User: The target is the DNA repair protein RecO from the Parcubacteria group.

Target sequence: MKSVEGIILKKTPRREADSVFTLYTKEHGLMHLQAKGVRKQTAKLKAGLSVFNWVELFYVPAKYLPIATDFKVKDDFKVVKNDIKRLKLASFLAHVMNRVFEPGLSDPAVWWSVLGYFNDINHPDLAREGMIKLVYSWCYRMLVLNGLKPPHSITGNLKSSTEFKNIVDGLFEYHFGINISKLI

Starting minibinder: MSKEDEEIIEAAYRKLYFKLFESIKKSDNLADLVKVLDILEEEEEKIMELDRRLRRRERRRRR

Folding the sequences together gives this model.
Amino acid sequence: MKSVEGIILKKTPRREADSVFTLYTKEHGLMHLQAKGVRKQTAKLKAGLSVFNWVELFYVPAKYLPIATDFKVKDDFKVVKNDIKRLKLASFLAHVMNRVFEPGLSDPAVWWSVLGYFNDINHPDLAREGMIKLVYSWCYRMLVLNGLKPPHSITGNLKSSTEFKNIVDGLFEYHFGINISKLI
Amino acid sequence: MSKEDEEIIEAAYRKLYFKLFESIKKSDNLADLVKVLDILEEEEEKIMELDRRLRRRERRRRR
Repeated sequence: MKSVEGIILKKTPRREADSVFTLYTKEHGLMHLQAKGVRKQTAKLKAGLSVFNWVELFYVPAKYLPIATDFKVKDDFKVVKNDIKRLKLASFLAHVMNRVFEPGLSDPAVWWSVLGYFNDINHPDLAREGMIKLVYSWCYRMLVLNGLKPPHSITGNLKSSTEFKNIVDGLFEYHFGINISKLI
Repeated sequence: MSKEDEEIIEAAYRKLYFKLFESIKKSDNLADLVKVLDILEEEEEKIMELDRRLRRRERRRRR
């Protein structure tokens, strides 16, 4: 029996009760799996396969996509799910992951940055300014991990939060076509 | 890699990212976080080297 550890980023409904799930996984990076509906096992999978859950997901290989068979929820990130502003931050990360990464390319640094992001935005005492700092720090980290680190001549002379945000905003738009401030 | 070795690597990453979170909370200025982010990059390279050493050691045990 095969398993992966991952965070569910997206759920795409299919015919009737079937769904395709996109996860970022520790073992395989971005990964798509299907869950077949209408049975008791499928109903249990629906309860555990909520978007933004951190799970261990059990699956079997298949011709089209691996078929999810069972799960264990490691964290359901309840603070995130009960706050629209935090949900936007989770959705922002999911958008970046789906746009920037290809399936099958695992990277431990990326995995831990994603998990850290979810743990951080799930903290109940995080104020809006802390959320902005967290998002931009994570975005800078994503640039570094993708070989797009700004030159030291730029980062070594930064004087303000506004200057840092402008650099990261520009690089995200140029390289990924993502407008950070619109999405958060 | 053995389960024990995986736990060692996992613990190292958790500690590193916990330090980063605490720095984000305390920082008044995003520009100062660049130094923290550069340190994180250096420490992460050390964790990746440890991971490679543990995987090589495990392969030798299996021969």

The structures here are models, so every effect on binding is a prediction rather than a measurement.

What happens with Y13→V and E44→N in the binder?

Model: Predicted affinity is essentially unchanged, so the starting sequence remains the working design. In helix 1, V13 still touches the target's W112 but no longer reaches P108. In helix 2, N44 replaces a salt bridge to the target's R141 with a hydrogen bond, which may be an adequate substitute.

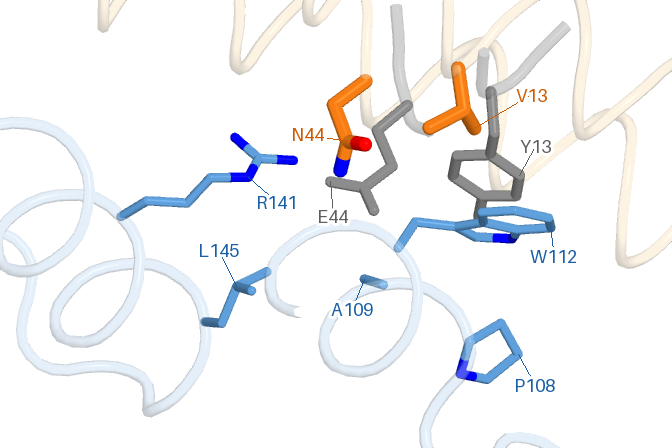
Y13→V and E44→N near the target's P108, W112 and R141, with old side chains gray, new ones orange and target residues blue. Dashes in these pictures mark polar contacts in a single prediction; the text counts only contacts that most of the models share.

User: How about Y13→T with K25→R?

Model: Computed binding goes down, and the mutant is dropped. Of these helix 1 residues, Y13 rests on the target's P108 and W112, while K25 only grazes K133. Small, polar threonine may cover that nonpolar patch poorly, but the mutant cannot be placed reliably enough to tell.

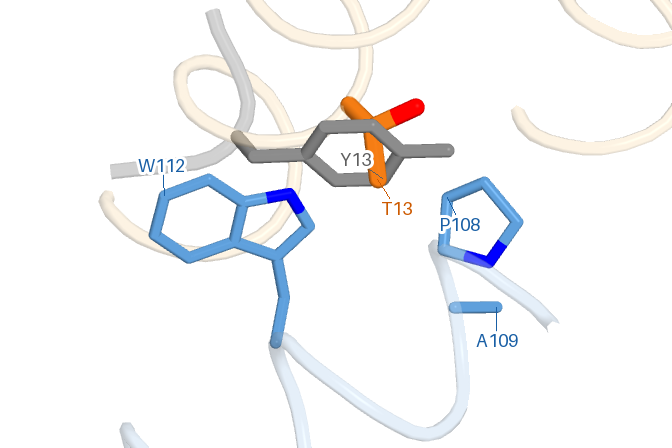
Y13→T beside the target's P108, A109 and W112.

User: What do L30→M and M48→I do in helix 2?

Model: They bring a large predicted gain, and this mutant becomes the working design. M30 keeps leucine's contacts with the target's K133, Y136, S161, F164 and K165, and also reaches I132. Long, flexible methionine plausibly fills this pocket better. Position 48 makes no consistent target contact before or after, though its contribution cannot be separated.

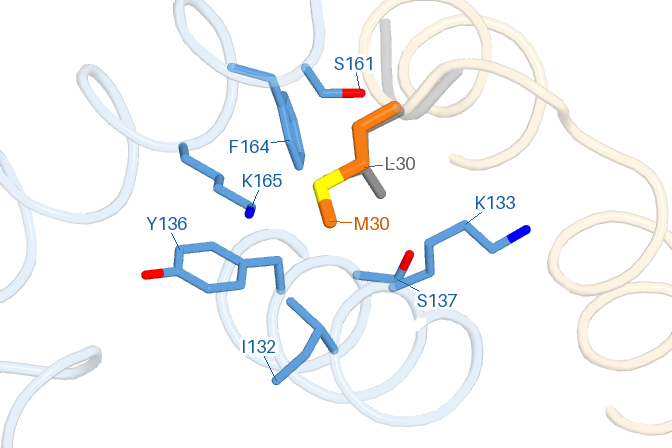
L30→M among the target's I132, K133, Y136 and F164.

User: And Y13→R with A31→S?

Model: This pair is predicted to diminish binding, so it is set aside. R13 stays on the target's W112 but loses P108, while S31 in helix 2 keeps alanine's contacts with the target's L158, K159 and S160. The binder's F21 also slips off the target's L126. Added polarity at two packing sites may be the cost.

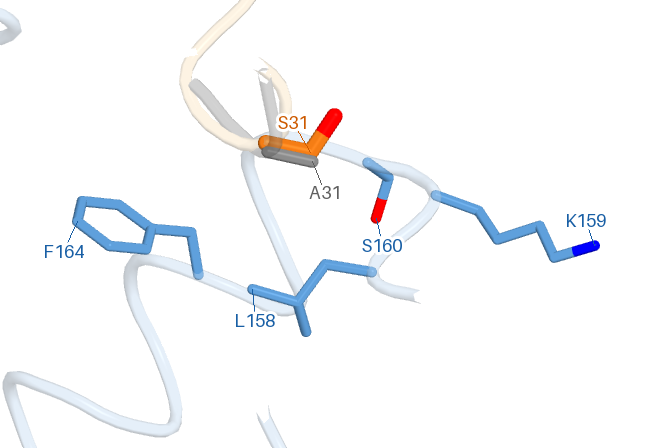
A31→S beside the target's L158, K159 and S160.

User: What about F21→Y and M30→Y?

Model: Predicted affinity is much lower, and the working design stands. F21, in helix 1, normally lies against the target's D120, H123, L126 and L134. An extra hydroxyl there, or a rigid ring in methionine's pocket, could fit badly, but no dependable bound arrangement emerges to show which.

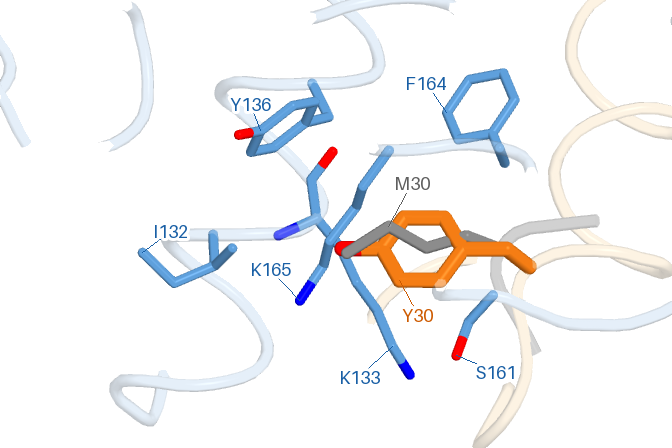
M30→Y by the target's I132, Y136 and F164.

User: Suppose F21→I comes with V34→F.

Model: That is predicted to destabilize the complex greatly, and neither is kept. Isoleucine removes the flat ring at 21, while phenylalanine adds bulk in helix 2, where V34 sits against the target's T155 and F164. Crowding is conceivable, although the mutant's position on the target is uncertain.

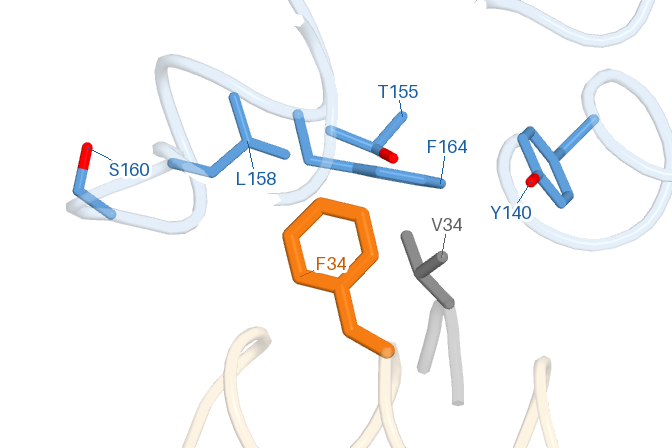
V34→F near the target's Y140, T155 and F164.

User: How does the mutant with E10→A and E44→K fare?

Model: Computed binding falls sharply, so it is discarded. E10 in helix 1 pairs with the target's K26, and E44 with its R141. Both salt bridges disappear, as does the one from the binder's E41 to the target's K149. A10 still touches W112, but K44 hardly meets the target, and its positive charge probably suits this basic surface poorly.

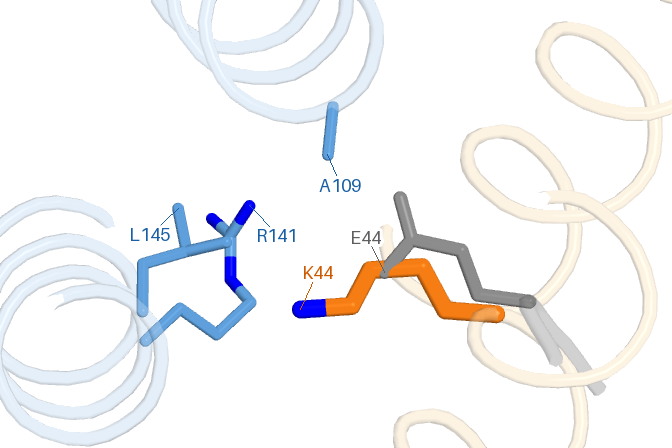
E44→K near the target's A109, R141 and L145.

User: What follows from F21→H and M30→I?

Model: A large predicted loss, leaving the working design as it is. Histidine is more polar than phenylalanine, and isoleucine branches near the backbone and lacks methionine's reach toward the target's I132. Either might weaken packing, but the modeling settles on no trustworthy complex.

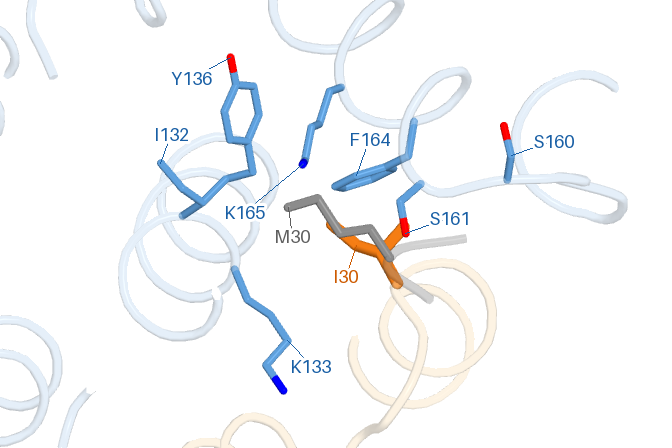
M30→I among the target's I132, Y136 and F164.

User: And E10→R with I24→L, both in helix 1?

Model: Predicted affinity drops steeply, and the mutant is rejected. R10 puts a positive charge near the target's K26 and pairs with the binder's own E5 instead. L24 keeps the backbone hydrogen bond to the target's K133 and its packing on K133 and L134, but loses S137. Charge repulsion is a likely contributor, though the two effects are entangled.

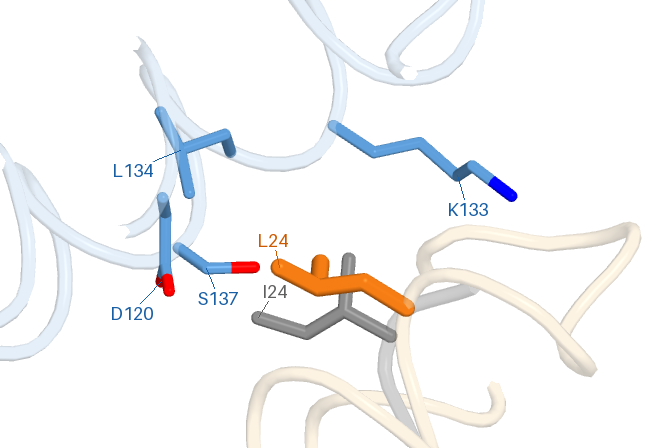
I24→L beside the target's K133, L134 and S137.

User: What is the effect of R14→N plus F21→I?

Model: They are predicted to diminish binding severely and are not retained. In helix 1, the long side chain of R14 lies on the target's W112, which asparagine may be too short to reach. The new contacts cannot be read with confidence. F21→I recurs here, casting suspicion on it without isolating it.

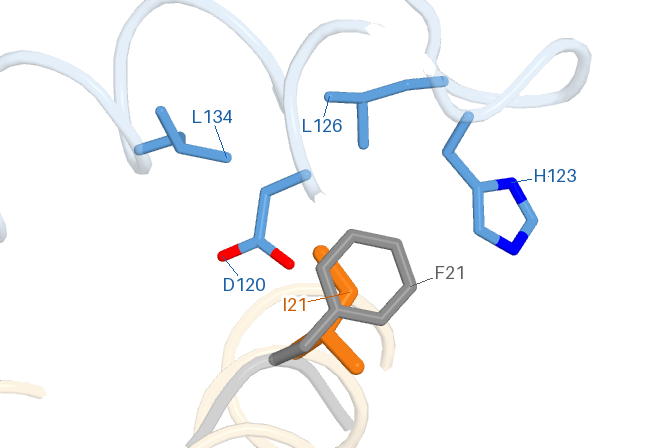
F21→I near the target's D120, H123, L126 and L134.

User: How about F21→L and M30→S?

Model: Computed binding goes far down, so the working design stays. Leucine remains nonpolar but lacks the ring, and little serine would probably leave the pocket by the target's Y136 and F164 underfilled. Both ideas are inferences, since the binder finds no convincing placement.

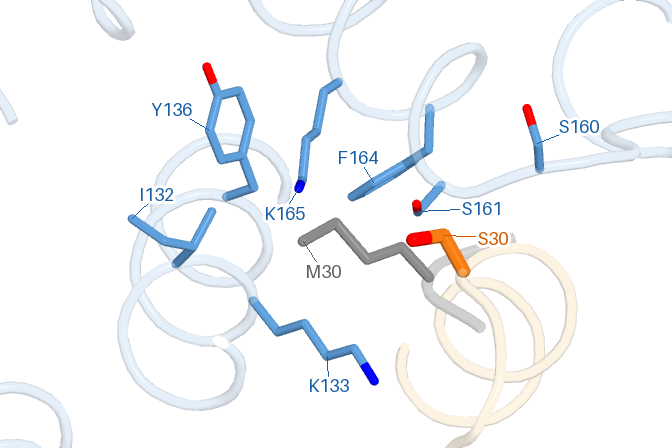
M30→S by the target's I132, Y136 and F164.

User: What do K25→T and E44→S give?

Model: The predicted loss is large, and both are left behind. Where lysine only brushed the target, T25 packs on its G130 and L134 and makes a backbone hydrogen bond to K133, while the binder's I24 loses its own. S44 gives up the bridge to the target's R141 without the hydrogen bond that N44 offered. The added packing apparently cannot compensate.

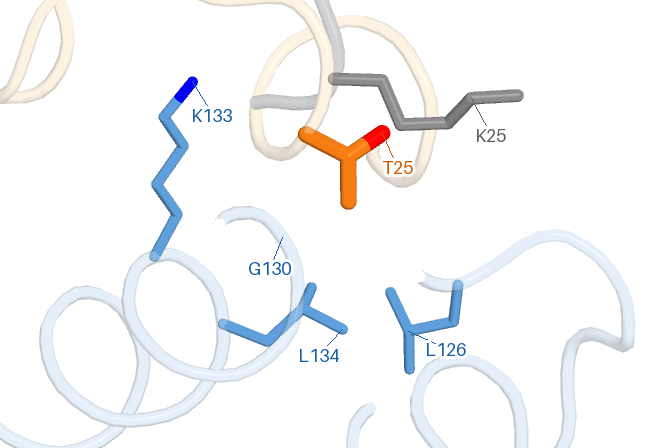
K25→T near the target's G130, K133 and L134.

User: What about Y17→S with N29→K?

Model: These are predicted to destabilize the complex and are not adopted. Y17, in helix 1, packs on the target's W112 and S113 and hydrogen-bonds to R141, whereas serine just skims G116. N29, in the loop between the binder's helices, hydrogen-bonds to the target's K159 backbone and to S161, and lysine loses those bonds. Either loss could matter.

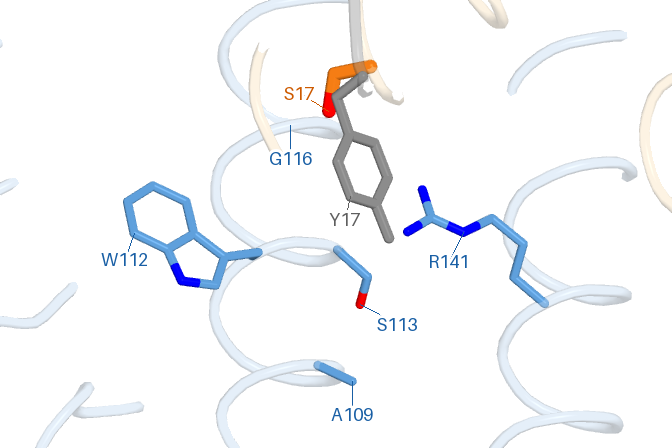
Y17→S near the target's W112, G116 and R141.

User: And N29→H together with A31→T?

Model: Predicted affinity is lower, so the working design is unchanged. H29 makes only glancing contact with the target's S161, and T31 keeps L158 and S160 but loses K159. This target loop seems to suit asparagine's compact amide, with a small alanine nearby.

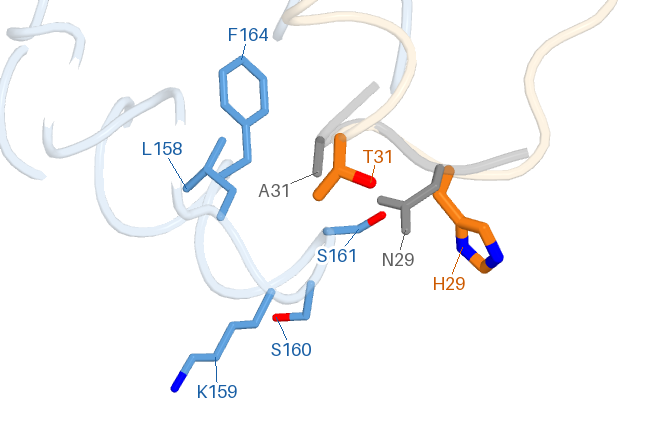
N29→H and A31→T along the target's L158, K159, S160 and S161.

User: How do Y17→H and E44→D compare?

Model: Computed binding declines, and the mutant is passed over. H17 rests on the target's G116, giving up W112, S113 and the hydrogen bond to R141. The shorter D44 preserves the R141 salt bridge but leaves A109, and the binder's E10 loses its bridge to the target's K26. Keeping the charge at 44 is evidently not enough in this pair.

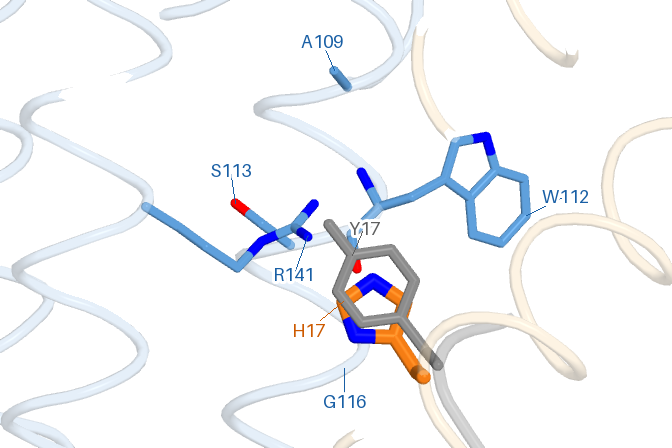
Y17→H near the target's W112, G116 and R141.

User: What happens with N29→D and A31→G?

Model: They are predicted to diminish binding greatly, and neither carries forward. Aspartate resembles asparagine in shape but cannot donate side-chain hydrogen bonds, and D29 merely skirts the target's K159 to S161. G31 has no methyl group to pack on that loop, and glycine may also loosen the start of helix 2.

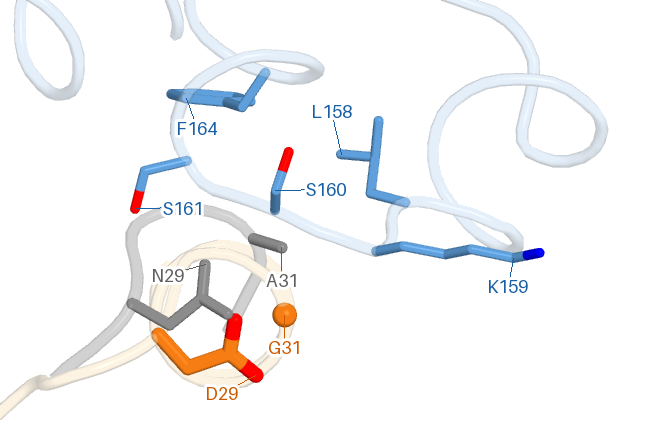
N29→D and A31→G beside the target's L158, K159, S160 and S161.

User: What about Y13→F with Y17→N?

Model: The pair is predicted to boost binding strongly, making this the working design. F13 keeps the target's P108 and W112 and adds A109, suggesting that the patch suits a ring without a hydroxyl. N17 gives up tyrosine's packing but hydrogen-bonds to both the target's R141 and its W112 backbone. Serine and histidine lacked that R141 bond, which may explain the difference, though neither substitution here is tested alone.

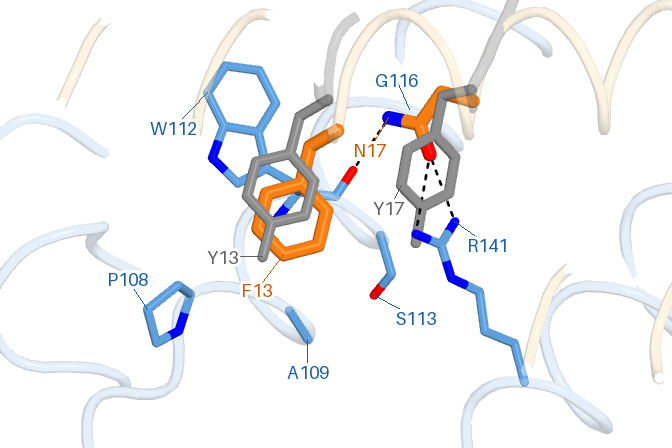
Y13→F and Y17→N near the target's P108, A109, W112 and R141.

User: Which design comes out best overall?

Model: The one carrying Y13→F, Y17→N, L30→M and M48→I. Its predicted binding is far stronger than the starting design's, and its interface is modeled with confidence. In this complex, I48 also touches the target's A109.

Final sequence: MSKEDEEIIEAAFRKLNFKLFESIKKSDNMADLVKVLDILEEEEEKIIELDRRLRRRERRRRR

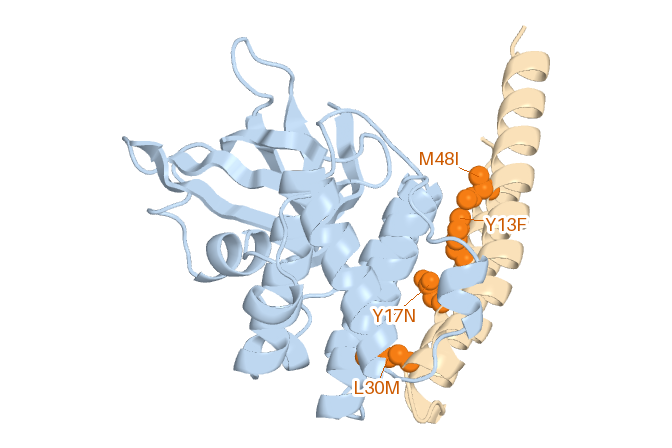
The whole final complex, with the target pale blue, the binder pale orange and side chains that differ from the start as orange spheres.

User: What does this target want from a binder?

Model: The predictions favor nonpolar packing along both helices, supported by well-placed polar groups. Since substitutions come in pairs, each individual preference is an inference.

For packing, they favor phenylalanine at binder position 13 against the target's P108, A109 and W112, and methionine at 30 in the pocket by I132, Y136 and F164. The binder's R14, F21, I24, A31 and V34 are best retained. Every mutant replacing F21 shows a large predicted loss.

For hydrogen bonds, they favor asparagine at 17, linking the target's W112 backbone and R141, and at 29, facing the target's K159 and S161. The binder's acidic E10, D38, E41 and E44 complement the target's K26, K149 and R141, although asparagine at 44 appears tolerable.

They argue against positive charges at binder positions 10 and 44, polar replacements at 13, bulk at 34, a ring, branched or tiny side chain at 30, and anything that breaks the hydrogen bonds made by 17 and 29.